# Fitting a nanobody to the helices of a DUF357 protein

A tyrosine sits amid the helical site on this target, with a tryptophan, a phenylalanine and several isoleucines for company and polar residues nearby. The target is a DUF357 domain-containing protein from a Candidatus Aenigmatarchaeota archaeon, possibly just one domain of it.

Target sequence: MSTEEKLREEIKKWMKRLEEAVEKTRALNNKGGEFLANIKAYQSDSLHFYQKGDLIRSFEALIWAWAYLEIGKDIGILG

Starting nanobody: DVQLQASGGGSVQAGGSLRLSCVASQNIVGMKVMGWYRQVPGSQRERVALILPKFIYYAGSVEGRFTISRDNAKNSIYLQMNNLKPEDSAVYYCRARLLGDYWGQGTQVTVSS

Predicted complex (target, then binder):
């Protein structure tokens, strides 16, 4: 299995997990709503780059989407 | 692995200023969620400030007095602390999150009346 094929599988796996986590997440205030919009923008970017074969940029977008989700919950603006 | 080196602590009178620095051993500051935390003896570490690409968080107790910043070229983050109060006395730690969780060793800030 090539490194590129492993990266594709990893992106797909974490994108699916992120999608499921976002479905279970709600905004607790207006800033939380801004975070969710930004997360969805990063999800869209990740998919876009994945479909173009730009796996580095796809992975970067995915990681930042996860970061905003985790931080939003940590600081209490997402639930 | 990643190492974080915090510095810039010291003793200052109330109303004074200090600037903390945190240098990472690798070129990671632009790729991590960076932040400052503080701890007084007998308490849990509390979040002071976080920096993300399009978002900066401050604890309510420091908002308007403290400023977090990032310098990717120097692989560093900073905390400018103005109008310091005795209750700001603590050990300050920098932290790098996202694809790992790394803490610096801390730097002591002491603010006297």
């Amino acid at each position: 299995m090539s490194t590129e094929e492993k990266l594709r599988e990893e992106i797909k796996k974490w994108m699916k997990r992120l999608e499921e986590a976002v479905e279970k997440t709600r905004a607790l205030n207006n800033k939380g709503g801004e975070f969710l919009a930004n997360i969805k923008a990063y999800q869209s970017d990740s998919l876009h780059f994945y479909q173009k074969g730009d796996l580095i940029r796809s992975f970067e977008a995915l990681i930042w989407a996860w970061a905003y989700l985790e931080i939003g919950k940590d600081i209490g603006i997402l639930g | 692995d990643v190492q974080l080196q915090a510095s810039g602590g010291g003793s200052v009178q109330a109303g004074g200023s200090l600037r903390l620095s945190c240098v990472a051993s690798q070129n990671i500051v632009g790729m991590k969620v960076m932040g400052w935390y503080r701890q007084v003896p007998g308490s849990q570490r509390e979040r002071v400030a976080l920096i993300l690409p399009k978002f900066i968080y401050y604890a309510g107790s420091v908002e308007g007095r403290f400023t977090i910043s990032r310098d990717n070229a120097k692989n560093s983050i900073y905390l400018q602390m103005n109008n310091l109060k005795p209750e700001d006395s603590a050990v300050y730690y920098c932290r790098a999150r996202l694809l790992g969780d790394y803490w610096g060793q801390g730097t002591q800030v002491t603010v006297s009346s």

Every structure and every effect on binding here is a computed estimate, plausible but never measured. Numbering runs sequentially along each chain and follows no antibody scheme. Each step edits the current lead, the best design so far.

## The CDR2 loop and the charged rim

Step 1 applies G30R+K54R+F55N to the starting nanobody and gives a better predicted binder. In CDR2, the binder's F55 lies against target K31, F35 and I75. Its replacement, N55, keeps F35, meets Y68 and hydrogen bonds to N38 and Y68. Binder R54 retains the lysine's backbone hydrogen bond to target Y68, while reaching N38 and Y42 and forming a salt bridge with D45.

In CDR1, R30 pairs with target E60, where glycine only grazes W64. Binder V33 gains contact with W64, though L50 loosens from target I71 and R47 loses a hydrogen bond to the backbone of target D74. The new polar contacts plausibly outweigh these losses, and all three edits carry forward.

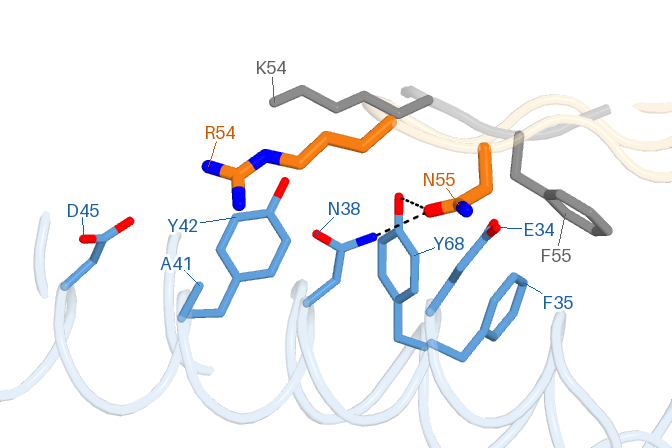
F55N+K54R near target F35, N38, Y42, D45 and Y68, with old side chains gray, new ones orange and target residues blue. In every panel, a dashed line is a polar contact in that particular model; the text follows the consensus of the predictions, so the two can differ.

Step 2, R97Y, makes a poorer predicted binder. In the current lead, R97 of CDR3 forms a salt bridge with target D74, which a neutral tyrosine cannot do. That loss may matter, but the variant has no reliable placement to inspect.

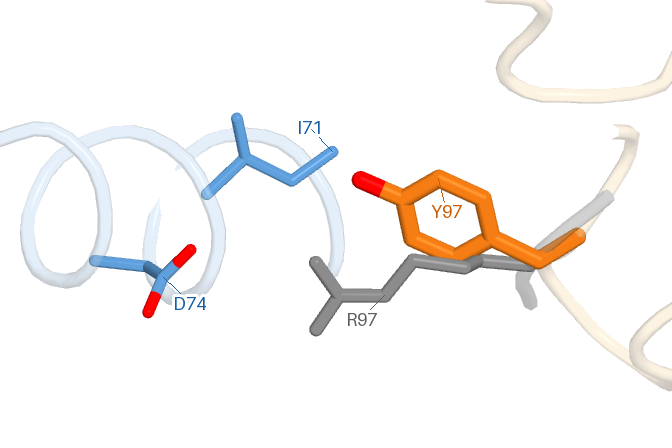
R97Y beside target I71 and D74.

With R54M+R97K, step 3 is a far poorer predicted binder. Its position on the target is uncertain. Methionine cannot reproduce R54's salt bridge to target D45, while lysine keeps the charge facing D74 with less reach. Either edit could contribute.

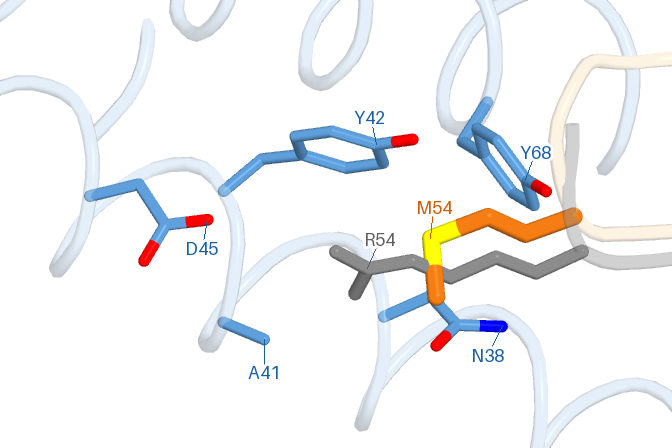
R54M, overlaid on the earlier design's pose, near target N38, Y42, D45 and Y68.

## Around the target's W64 and Y68

Step 4 introduces M31K, and the result is a better predicted binder. The CDR1 methionine rests against target E60, whereas lysine merely brushes W64, and binder N55 loses its backbone hydrogen bond to target Y68. These contacts do not explain the gain. M31K joins the current lead.

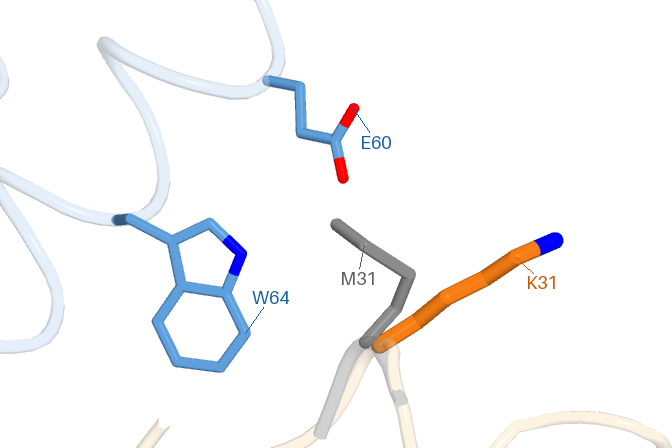
M31K near target E60 and W64.

V33G+R97T, in step 5, yields a far poorer predicted binder. The current lead's V33 sits against target W64 and I71. Glycine removes that hydrophobic side chain, and threonine removes a charge facing target D74. Both are plausible costs, although the variant cannot be placed with confidence.

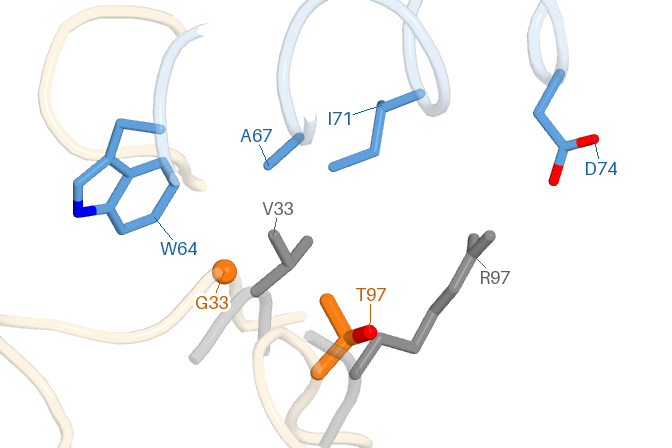
V33G+R97T with target W64, A67, I71 and D74.

Step 6 is N55F, a poorer predicted binder. The restored phenylalanine still touches target F35 and Y68 and makes a backbone hydrogen bond to Y68, but the asparagine's side-chain bonds to N38 and Y68 disappear. This isolated edit suggests that a small amide suits the spot because it satisfies polar groups among the aromatic rings.

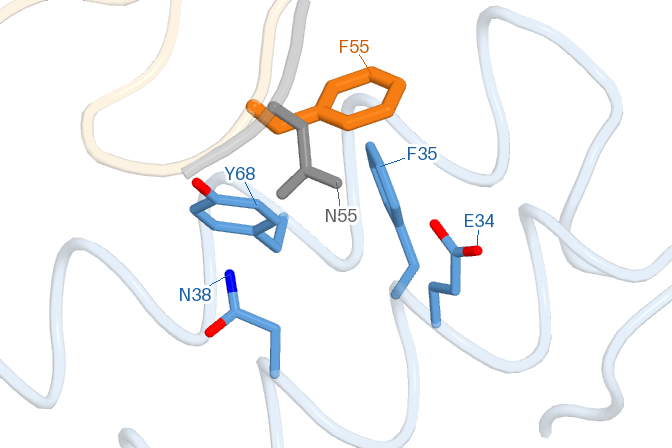
N55F among target E34, F35, N38 and Y68.

Step 7 combines R30Y+P53N into a much poorer predicted binder, with no trustworthy pose. In the current lead, R30 by now only skims target W64, while P53 of CDR2 nestles against W64 and Y68. Proline stiffens a loop and fits well against aromatic faces, so its loss is a reasonable suspect, though it is not tested alone.

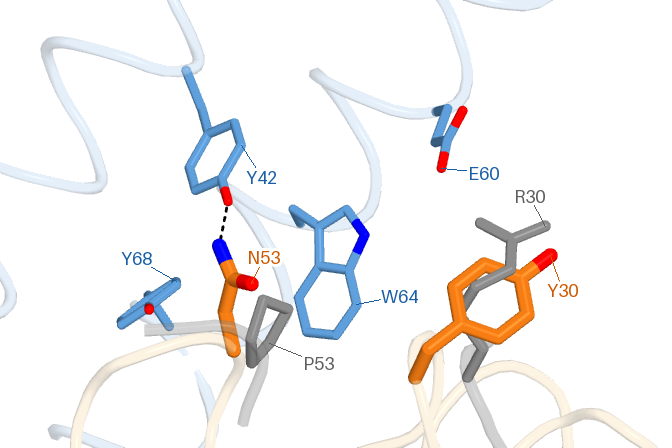
P53N+R30Y near target Y42, E60, W64 and Y68.

## The isoleucine surface and the loops beside it

In step 8, V33I+L50R+Y57L produces a far poorer predicted binder. In the current lead, V33 meets target W64 and I71, L50 lightly touches I71 and I75, and Y57 leans on I75. The variant's placement is unresolved, but a charge beside these isoleucines, or altered shapes on either side of it, could spoil the fit.

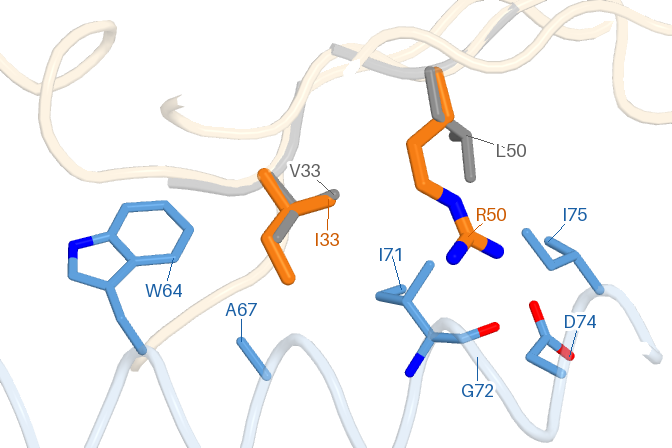
V33I+L50R, overlaid on the earlier design's pose, near target W64, I71, D74 and I75.

Step 9, L50R+R54K, is a far poorer predicted binder, also without a dependable pose. Arginine again replaces a leucine near the target's isoleucines. Lysine keeps the charge at binder position 54 but lacks the flat guanidinium group that may help R54 lie against target N38 and Y42.

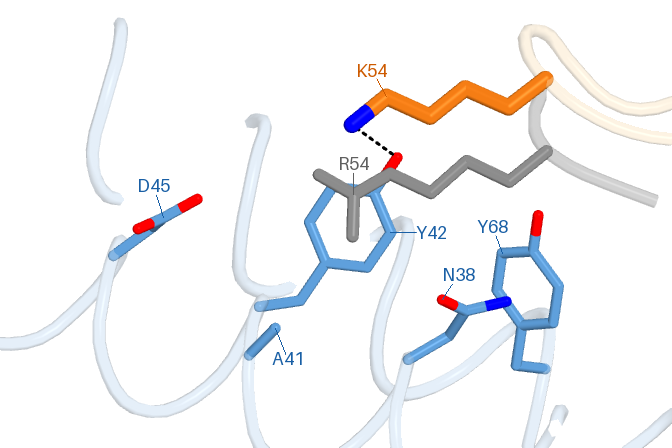
R54K near target N38, Y42, D45 and Y68.

R54S+L98I+L99V makes step 10 a poorer predicted binder. Serine keeps the backbone hydrogen bond to target Y68 but gives up N38 and Y42. In CDR3, L98 covers target I63, W64 and A67, whereas I98 touches A67 and E70. V99 keeps the leucine's contact with target I63.

Binder R97 gains a salt bridge to target E70 and contact with I71, while binder V33 loses W64. The added charge pair apparently fails to make up for reduced contact with the target's aromatic residues.

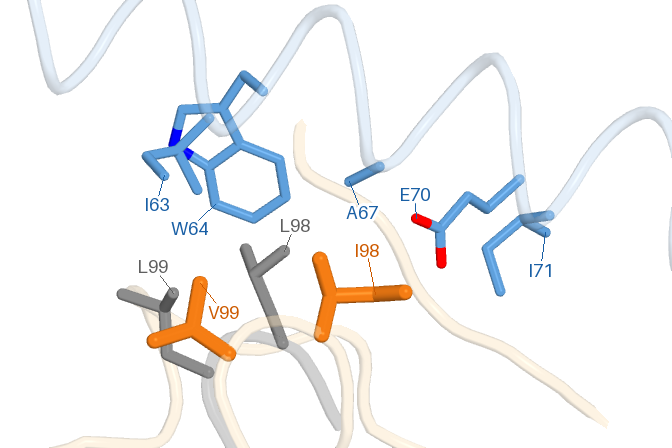
L98I+L99V against target I63, W64, A67 and E70.

Step 11 brings P53W+R54F and a far poorer predicted binder. Large rings replace the compact proline beside target W64 and Y68 and the arginine beside N38 and Y42. Crowding or a changed loop shape could be responsible, but no convincing pose emerges to show it.

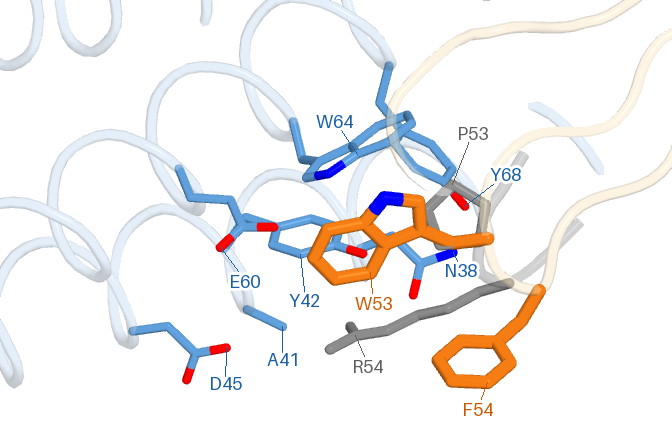
R54F+P53W, overlaid on the earlier design's pose, near target N38, Y42, W64 and Y68.

## The surface between the target's F35 and I75

Step 12, R30N+K31R+N55F, gives a poorer predicted binder. Both CDR1 positions make only glancing contact with target W64, before and after. Binder F55 settles against target K31, F35 and I75, giving up the hydrogen bonds to N38 and Y68, while binder L50 gains contact with target I71. The lost bonds echo step 6, although the CDR1 edits may also contribute.

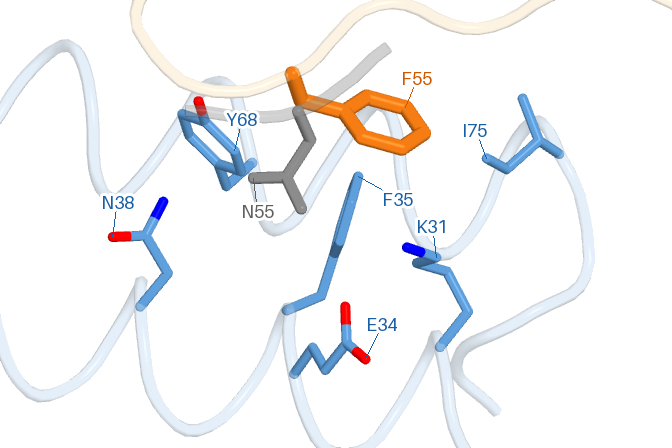
N55F with target K31, F35, N38, Y68 and I75.

With L50F+L52N+N55R, step 13 is a far poorer predicted binder, and its contacts cannot be read reliably. The current lead's L52 lies against target Y68 and I71. The edits make that position polar, enlarge its neighbor at 50 and replace the amide that bonds to target N38 and Y68. Their effects cannot be separated here.

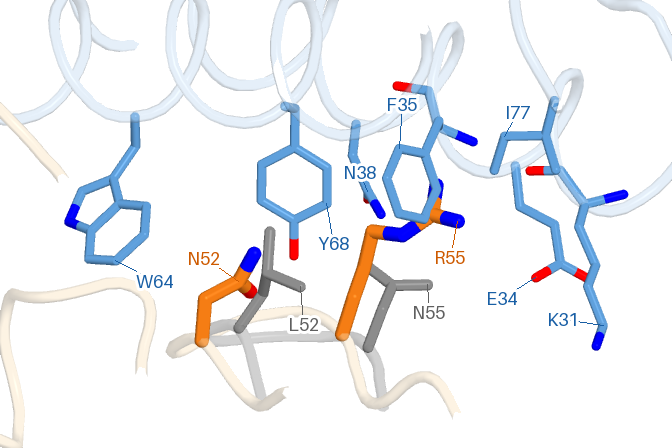
N55R+L52N, overlaid on the earlier design's pose, near target F35, N38, W64 and Y68.

Step 14 pairs Y57V+R97Y and gives a better predicted binder. Binder Y57 touches target I75, while the smaller, branched valine meets both F35 and I75. Y97 gives up the salt bridge to target D74 and only grazes I71, so that bridge is dispensable in this setting.

Since R97Y alone fares worse in step 2, the valine's fit is a tempting explanation. However, Y57V is never tested alone, and the background now includes M31K. Both edits enter the current lead.

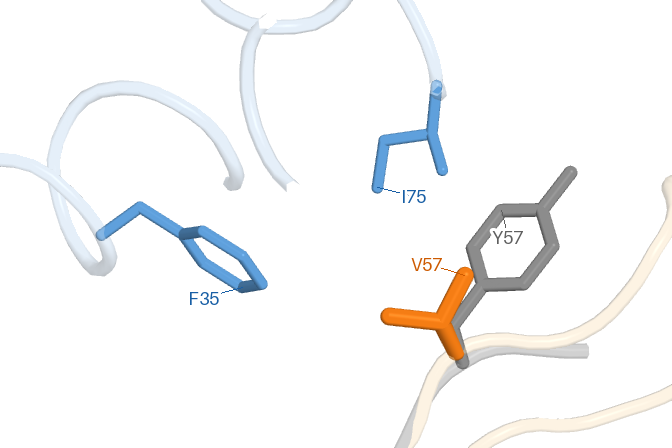
Y57V beside target F35 and I75.

L52N, alone in step 15, makes a far poorer predicted binder with no settled pose. Asparagine is close to leucine in shape but polar, so the likely cost is the hydrophobic contact with target Y68 and I71. The amide that suits binder position 55 appears unsuited to position 52.

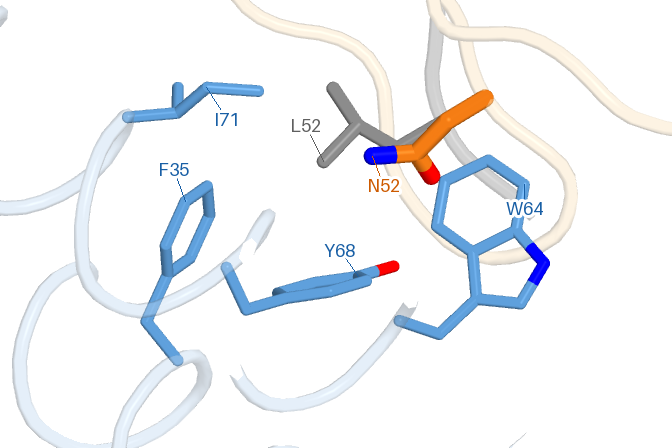
L52N, overlaid on the earlier design's pose, near target F35, W64, Y68 and I71.

Step 16 applies N55F, and the outcome is a far poorer predicted binder. The variant cannot be positioned reliably, but phenylalanine has no way to make N55's side-chain hydrogen bonds to target N38 and Y68. The penalty is larger than in step 6, suggesting that an edit's cost depends on the rest of the binder.

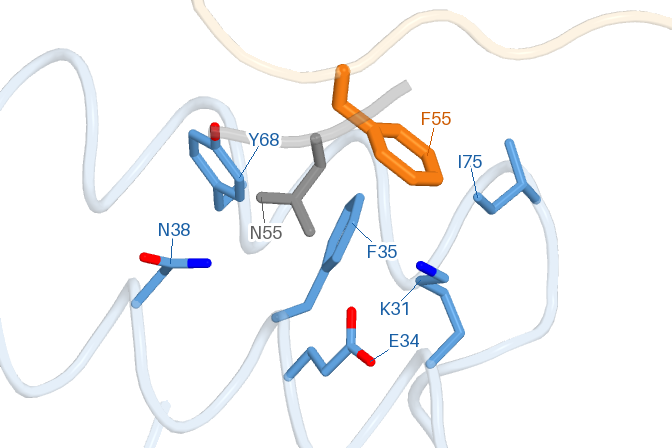
N55F near target F35, N38, Y68 and I75.

## The interface as a whole

The best design comes from step 14 and carries G30R+M31K+K54R+F55N+Y57V+R97Y. It is a far better predicted binder than the start, with moderate confidence in its modelled interface.

Final nanobody: DVQLQASGGGSVQAGGSLRLSCVASQNIVRKKVMGWYRQVPGSQRERVALILPRNIVYAGSVEGRFTISRDNAKNSIYLQMNNLKPEDSAVYYCRAYLLGDYWGQGTQVTVSS

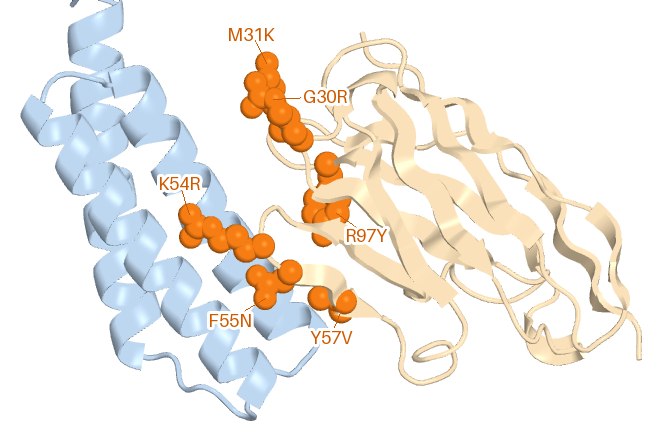
The final complex, with the target pale blue, the binder pale orange and side chains that differ from the start as orange spheres.

The predictions favor modest-sized hydrophobic side chains over the target's nonpolar surface. Binder V33, L52 and P53 cover target W64, Y68 and I71, binder V57 meets F35 and I75, and binder L98 and L99 gather around I63. Of these, only L52 is tested by a single edit.

At the polar edge, they favor binder N55 for its hydrogen bonds to target N38 and Y68 and, less directly, R54 for its reach to N38 and Y42. Framework residues R47 and E63 form salt bridges with target D74 and K31 respectively, though neither is tested.

The clearest things to avoid are asparagine at binder position 52 and phenylalanine at 55. Arginine at 50 and replacements of V33, P53 or R54 also accompany poorer predicted binding, but always alongside other edits.